Minibinder design against TsaE

The starting design was an 84-residue helical minibinder directed at an alphaproteobacterial TsaE, the tRNA threonylcarbamoyladenosine biosynthesis protein.

Target sequence: MGLILANEAETIAFSETLAAQLRAGDLILLSGPLGAGKSTVARAIVRSLVGQPDLDVPSPTFLLVLPYEGKGHLVLHADLYRIEDVREVDELGLDEDPQAIVLVEWPDRDPALATRADLFLDLRIAPEEKGRECELRVADPDRRRALSVLLEDFGNLPV

Starting design: SDDDEDLSEEERDRRRRYRALVRLFKRYVRLLERRQPEIGREILELFESDEEDFDEKLEEAKEEYPEQARTIFKPAKYVRAAGQ

Predicted starting complex, target first:
Amino acid sequence: MGLILANEAETIAFSETLAAQLRAGDLILLSGPLGAGKSTVARAIVRSLVGQPDLDVPSPTFLLVLPYEGKGHLVLHADLYRIEDVREVDELGLDEDPQAIVLVEWPDRDPALATRADLFLDLRIAPEEKGRECELRVADPDRRRALSVLLEDFGNLPV
Amino acid sequence: SDDDEDLSEEERDRRRRYRALVRLFKRYVRLLERRQPEIGREILELFESDEEDFDEKLEEAKEEYPEQARTIFKPAKYVRAAGQ
Repeated sequence: MGLILANEAETIAFSETLAAQLRAGDLILLSGPLGAGKSTVARAIVRSLVGQPDLDVPSPTFLLVLPYEGKGHLVLHADLYRIEDVREVDELGLDEDPQAIVLVEWPDRDPALATRADLFLDLRIAPEEKGRECELRVADPDRRRALSVLLEDFGNLPV
Repeated sequence: SDDDEDLSEEERDRRRRYRALVRLFKRYVRLLERRQPEIGREILELFESDEEDFDEKLEEAKEEYPEQARTIFKPAKYVRAAGQ
């Protein structure tokens, strides 16, 4: 489904709505160019899941992954931008806890992730820099239908 | 396990998450060791004993290696498995 996120406040609200529907063990992939809002989405999801609205959620540049815990969730935030060998992904421990929720920025560095993902977000800068556009794909049809209802108040991209 | 049988479901979940966090922490220190071998090895040696004193050793590591602590420990809040 295609969504329009007119400003940062709408991006955060979308992310909080999405976070409320995540389940233990979900793998979420965040694609898009630099500046498309991937880190804003990831930060809002992490803050919502762990119940800490002021939590510092930096891009995980040095170790490629950072863990967070709160409100009964374990969340892993990975950023594969700097990965040079896809085999390094195995070393990040993204599957260490099968109940962890895992967010991956720059997932194209490891194409195998796409076959395992529960949710895909493809973000881009809207024409004339009027916010962001998000293509949301949901692997489970029932979850896709539920999310489309919950997200109907956001602007929709034309078919 | 039989050791977990007397705990509430919430307490068992918390202990499971704590053990996962400890394992992830050790994994991430080993990744640090590749880039900063002496510092990574020194941090790993602090955590060679059992997990019961992990929080104390984590605070010691944060004080001795403040720059590494900002990259490894900053976003995580670790919870002990018992006594919550």

The binder's helix 2 lay across the target. Its L21, Y28 and L32 met a largely nonpolar patch formed by target F62, L63, V65, P67 and L74, while its R17, R23, R27 and R34 paired with target glutamates E69, E91 and E96. Binder helix 5 and the loop after it also touched F62, L63, L66 and Y68 of the target.

All structures were computed, and each outcome reflects predicted binding rather than an experiment. Every replacement was made in the binder, on the best design so far.

1. R16H/Y28W/L31Y ranked far lower than the starting design, with no reliable pose. R16 had hydrogen-bonded to target Q99, and Y28 had rested on target L63, V65 and P67 while bonding to the backbone of L92. Tryptophan lacks that hydroxyl, and two larger side chains may have crowded helix 2, though none of the replacements was isolated.

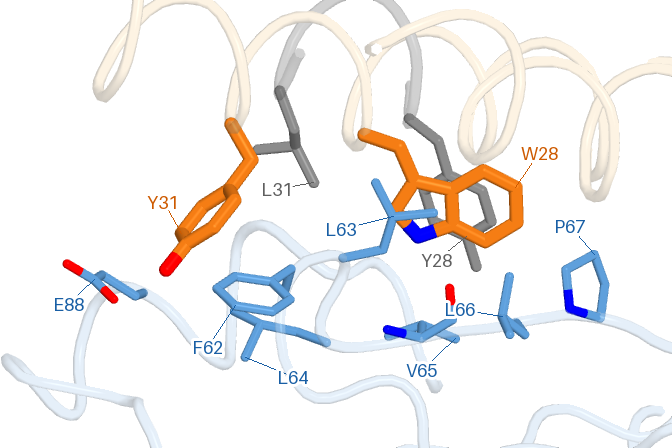
Y28W and L31Y near target L63, V65 and P67, with old side chains in gray, new ones in orange and target residues in blue. Dashes in these pictures mark polar contacts in a single prediction; the discussion ignores those that don't recur across predictions.

2. P75N ranked higher and was kept. In the loop after helix 5, proline had touched target L66 and Y68, whereas asparagine touched only L66. Contacts along helix 2 shifted, with L21 gaining target Y68 and Y28 gaining target L92 as others lapsed. A more flexible loop may have let the binder settle differently.

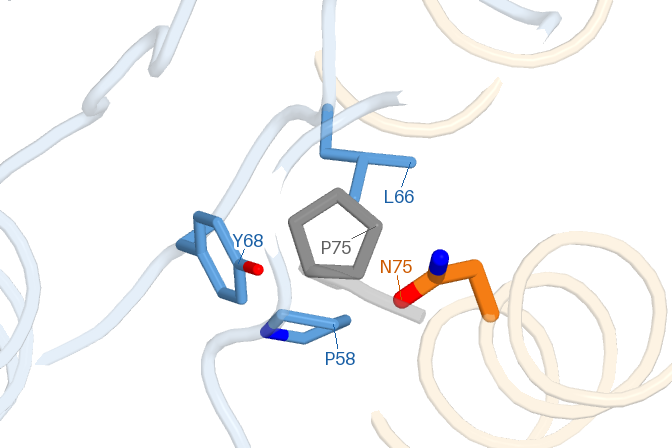
P75N beside target P58, L66 and Y68, with the old binder laid onto the new pose.

3. A82L left the ranking about level and was not adopted. Alanine in helix 6 had made no lasting contact, and leucine only grazed target Q52 and E69, probably too peripherally to bury much surface.

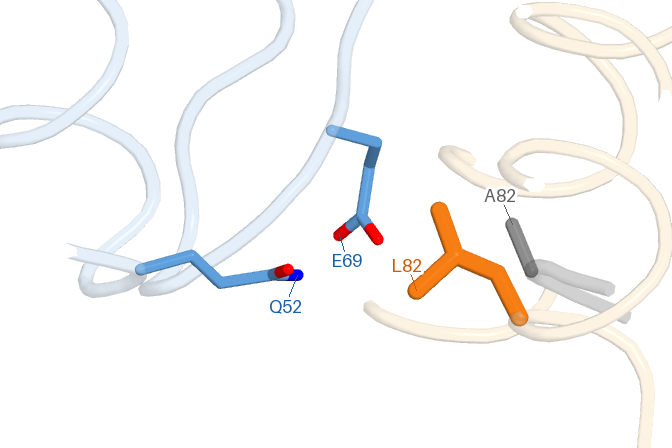
A82L with target Q52 and E69.

4. L21P/Q68D/T71V was inferior by the score. Proline at 21 kept target P67 and E69 but lost Y68 and L74, and nearby R17 lost its salt bridge to target E69. In helix 5, D68 gained a bridge to target R82, and V71 touched target P58 as threonine had. Proline's tendency to distort helices may have outweighed the new charge pair.

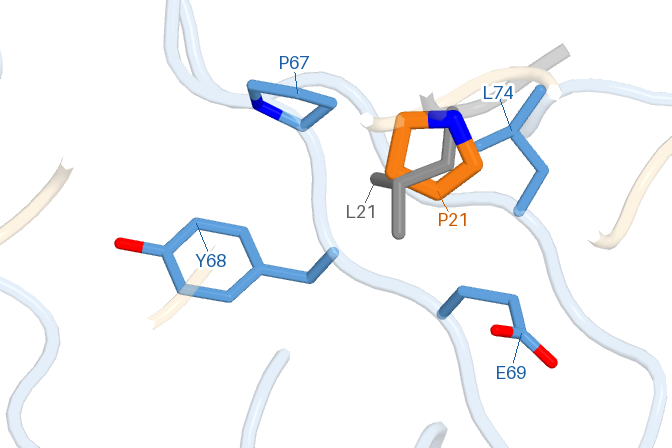
L21P with target P67, Y68, E69 and L74.

5. L21K/E67Q/K74N ranked much lower, and its placement was uncertain. Lysine brought a charge where leucine had nestled against target P67 and L74, while K74N removed a salt bridge to target D56. Either could have been costly. Binder E67 had only brushed target F62.

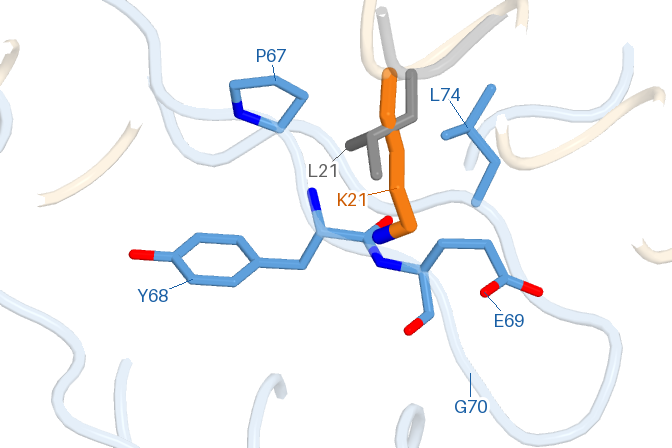
L21K near target P67, Y68 and L74, with the variant laid onto the earlier design's pose.

6. R17K/L24N was far inferior by the score and yielded no dependable pose. R17 had bridged to target E69 and lain against G72 and H73; lysine kept the charge but lacked arginine's broad, flat end. Asparagine at 24 put a short polar group where leucine had met target P67, a likely poor match for that ring.

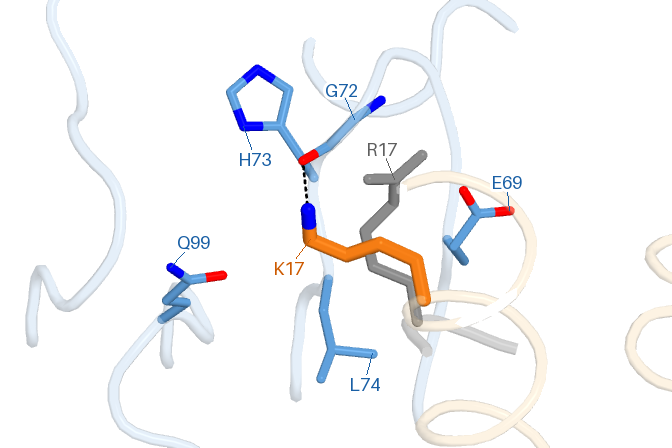
R17K with target E69, G72, H73 and L74.

7. L24Q alone ranked lower. Glutamine still reached target P67 and added L76, so lost contact was not the explanation. Burying an amide among nonpolar residues was probably unfavorable, which would also fit the asparagine in candidate 6.

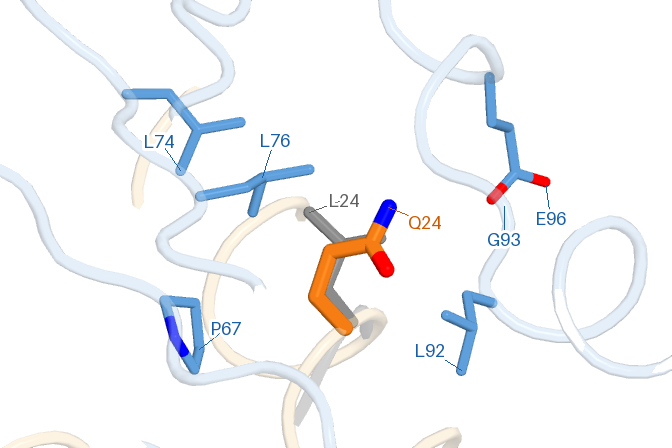
L24Q with target P67, L74, L76 and L92.

8. With R17H/R34K/N75V, the design ranked below the best design so far. Histidine stayed against target E69 and G72 but formed no salt bridge, and K34 did not maintain arginine's bridge to target E91. V75 touched target L66, as asparagine had. Losing two charge pairs on helix 2 was a plausible cause.

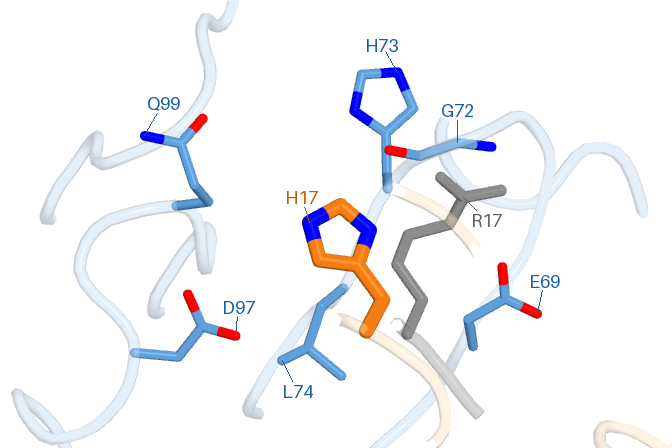
R17H with target E69, G72, H73 and L74.

9. F25Y/L32F/A82L was superior by the score, and all three replacements were carried forward. Y25 sat against target P67, which phenylalanine had only skimmed. F32 kept leucine's partners, target F62 and L63, and offered them a broader aromatic face. L82 remained marginal and had made little difference alone, suggesting that the gain came from helix 2.

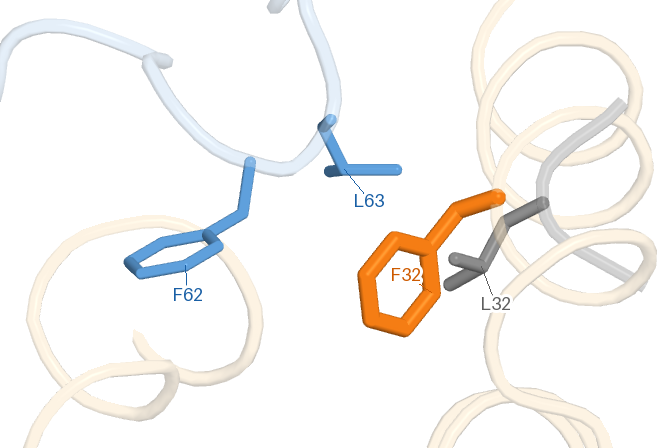
L32F with target F62 and L63.

10. R17Y/F32M/R34Y ranked far lower, and no convincing pose emerged. Neutral tyrosines could not reproduce the salt bridges to target E69 and E91, and methionine removed the ring beside target F62 and L63. As in candidate 8, both arginines had gone together, so their separate contributions stayed unknown.

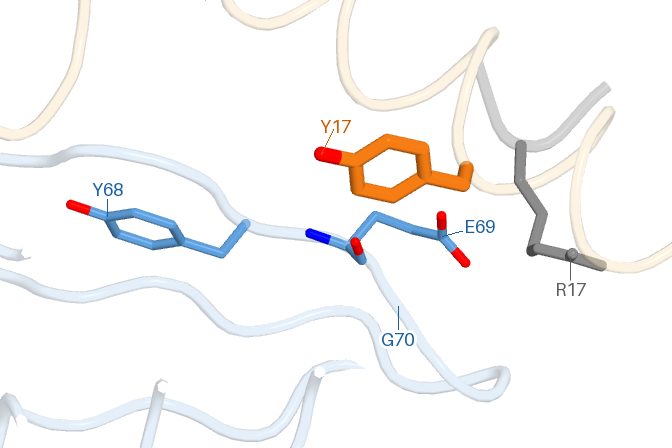
R17Y near target Y68, E69 and G70, with the variant laid onto the earlier design's pose.

11. Y28L on its own was greatly inferior by the score, leaving the pose unresolved. Tyrosine had covered target V65, P67 and L92 and hydrogen-bonded to the L92 backbone. The shorter leucine could not form that bond, which may have been anchoring the helix in this design.

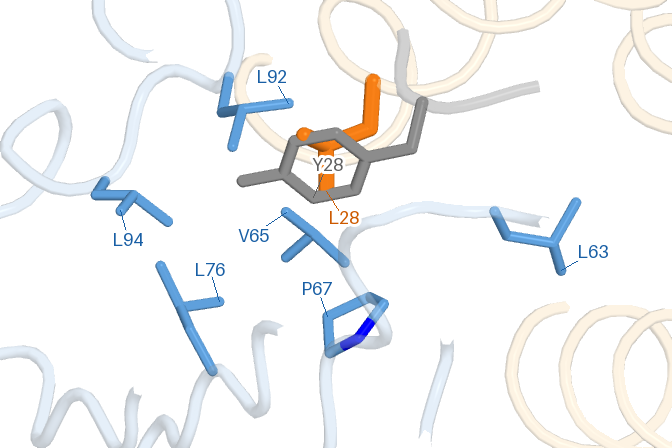
Y28L with target V65, P67 and L92.

12. Y78S ranked lower. In helix 6, tyrosine had leaned on target L55 and Y68 and bonded to the backbone of E69. Serine found a hydrogen bond to the backbone of target D56 instead, which apparently did not make up for the ring's packing.

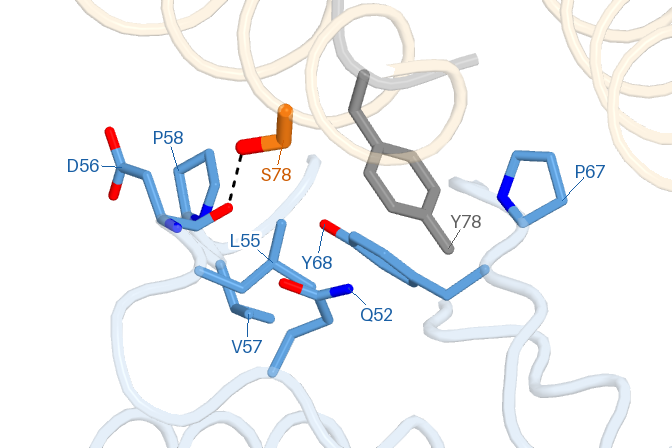
Y78S with target L55, D56 and Y68.

13. S49G/T71I ranked higher and became the best design so far. Loop position 49 stayed clear of the target. In helix 5, threonine had touched target P58 and P60, whereas isoleucine lay against F62, a natural partner for a hydrocarbon side chain and the likelier source of the gain. Binder R17 and L21 both picked up target L74, and Y28 lost its hydrogen bond to the target L92 backbone.

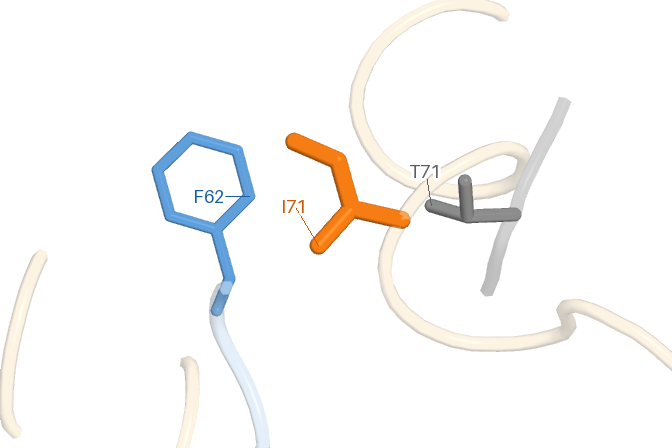
T71I beside target F62, with the old binder laid onto the new pose.

14. Y28L/D55E/K77E was superior by the score and was retained. Of tyrosine's partners, target L63, V65 and P67, leucine kept only L63. Binder L24 now covered target P67, while giving up other contacts, and binder L31 gained target L63 and L64. Tyrosine may have become dispensable since candidate 11 because its hydrogen bond was already gone. Positions 55 and 77 made no steady contact before or after, but an indirect contribution could not be excluded.

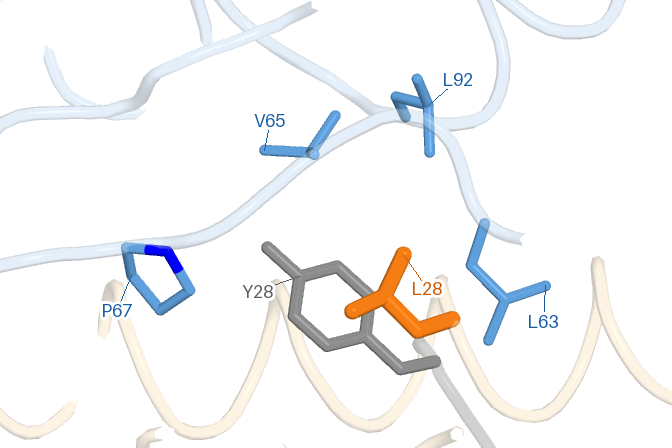
Y28L with target L63, V65, P67 and L92.

15. L21M/R27I/L31F ranked far below the best design so far and could not be placed reliably. R27 had bonded to the backbone of target E91 and bridged to E96, and isoleucine could do neither. Phenylalanine may have overfilled the space L31 occupied by target L63, L64 and E88. Methionine's effect beside target P67 and L74 could not be separated from these.

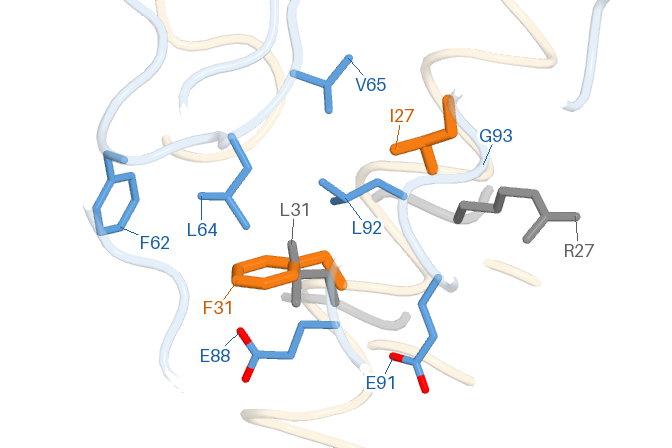
R27I and L31F with target L64, E88, E91, L92 and G93.

The best design overall was candidate 14, which ranked far higher than the start and had a confidently predicted interface. It carried F25Y/Y28L/L32F/S49G/D55E/T71I/P75N/K77E/A82L.

Final design: SDDDEDLSEEERDRRRRYRALVRLYKRLVRLFERRQPEIGREILELFEGDEEDFEEKLEEAKEEYPEQARIIFKNAEYVRALGQ

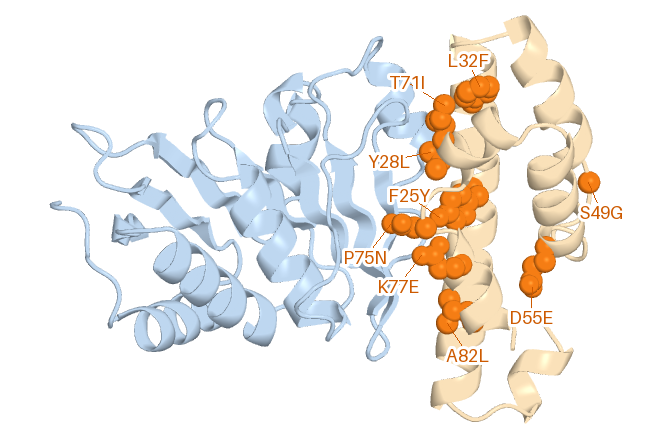
The final complex, with the target in pale blue, the binder in pale orange and side chains that differ from the start as orange spheres.

The predictions favored a nonpolar face on binder helix 2, spread over target F62, L63, V65, P67 and L74. That meant leucines at 21, 24 and 31 and aromatic rings at 25 and 32, supported by I71 and I72 from helix 5. Position 28 depended on context: tyrosine was preferred while it bonded to the target L92 backbone, and leucine was accepted in a later design. Farther along, the models favored asparagine over proline at 75 and tyrosine over serine at 78, both ending up against target P67.

Around this core, the predictions favored arginines facing the target's acidic rim: binder R17 with E69, R27 with E96 and R34 with E91. In the final model, binder R16 also paired with target D97, and binder R35 with target E84 and E88. The clearest changes to avoid were glutamine at 24 and serine at 78, each tested alone. Replacing R17, R27 or R34, putting proline or lysine at 21, or placing an aromatic ring at 31 also went with weaker predicted binding, though only in combination with other replacements.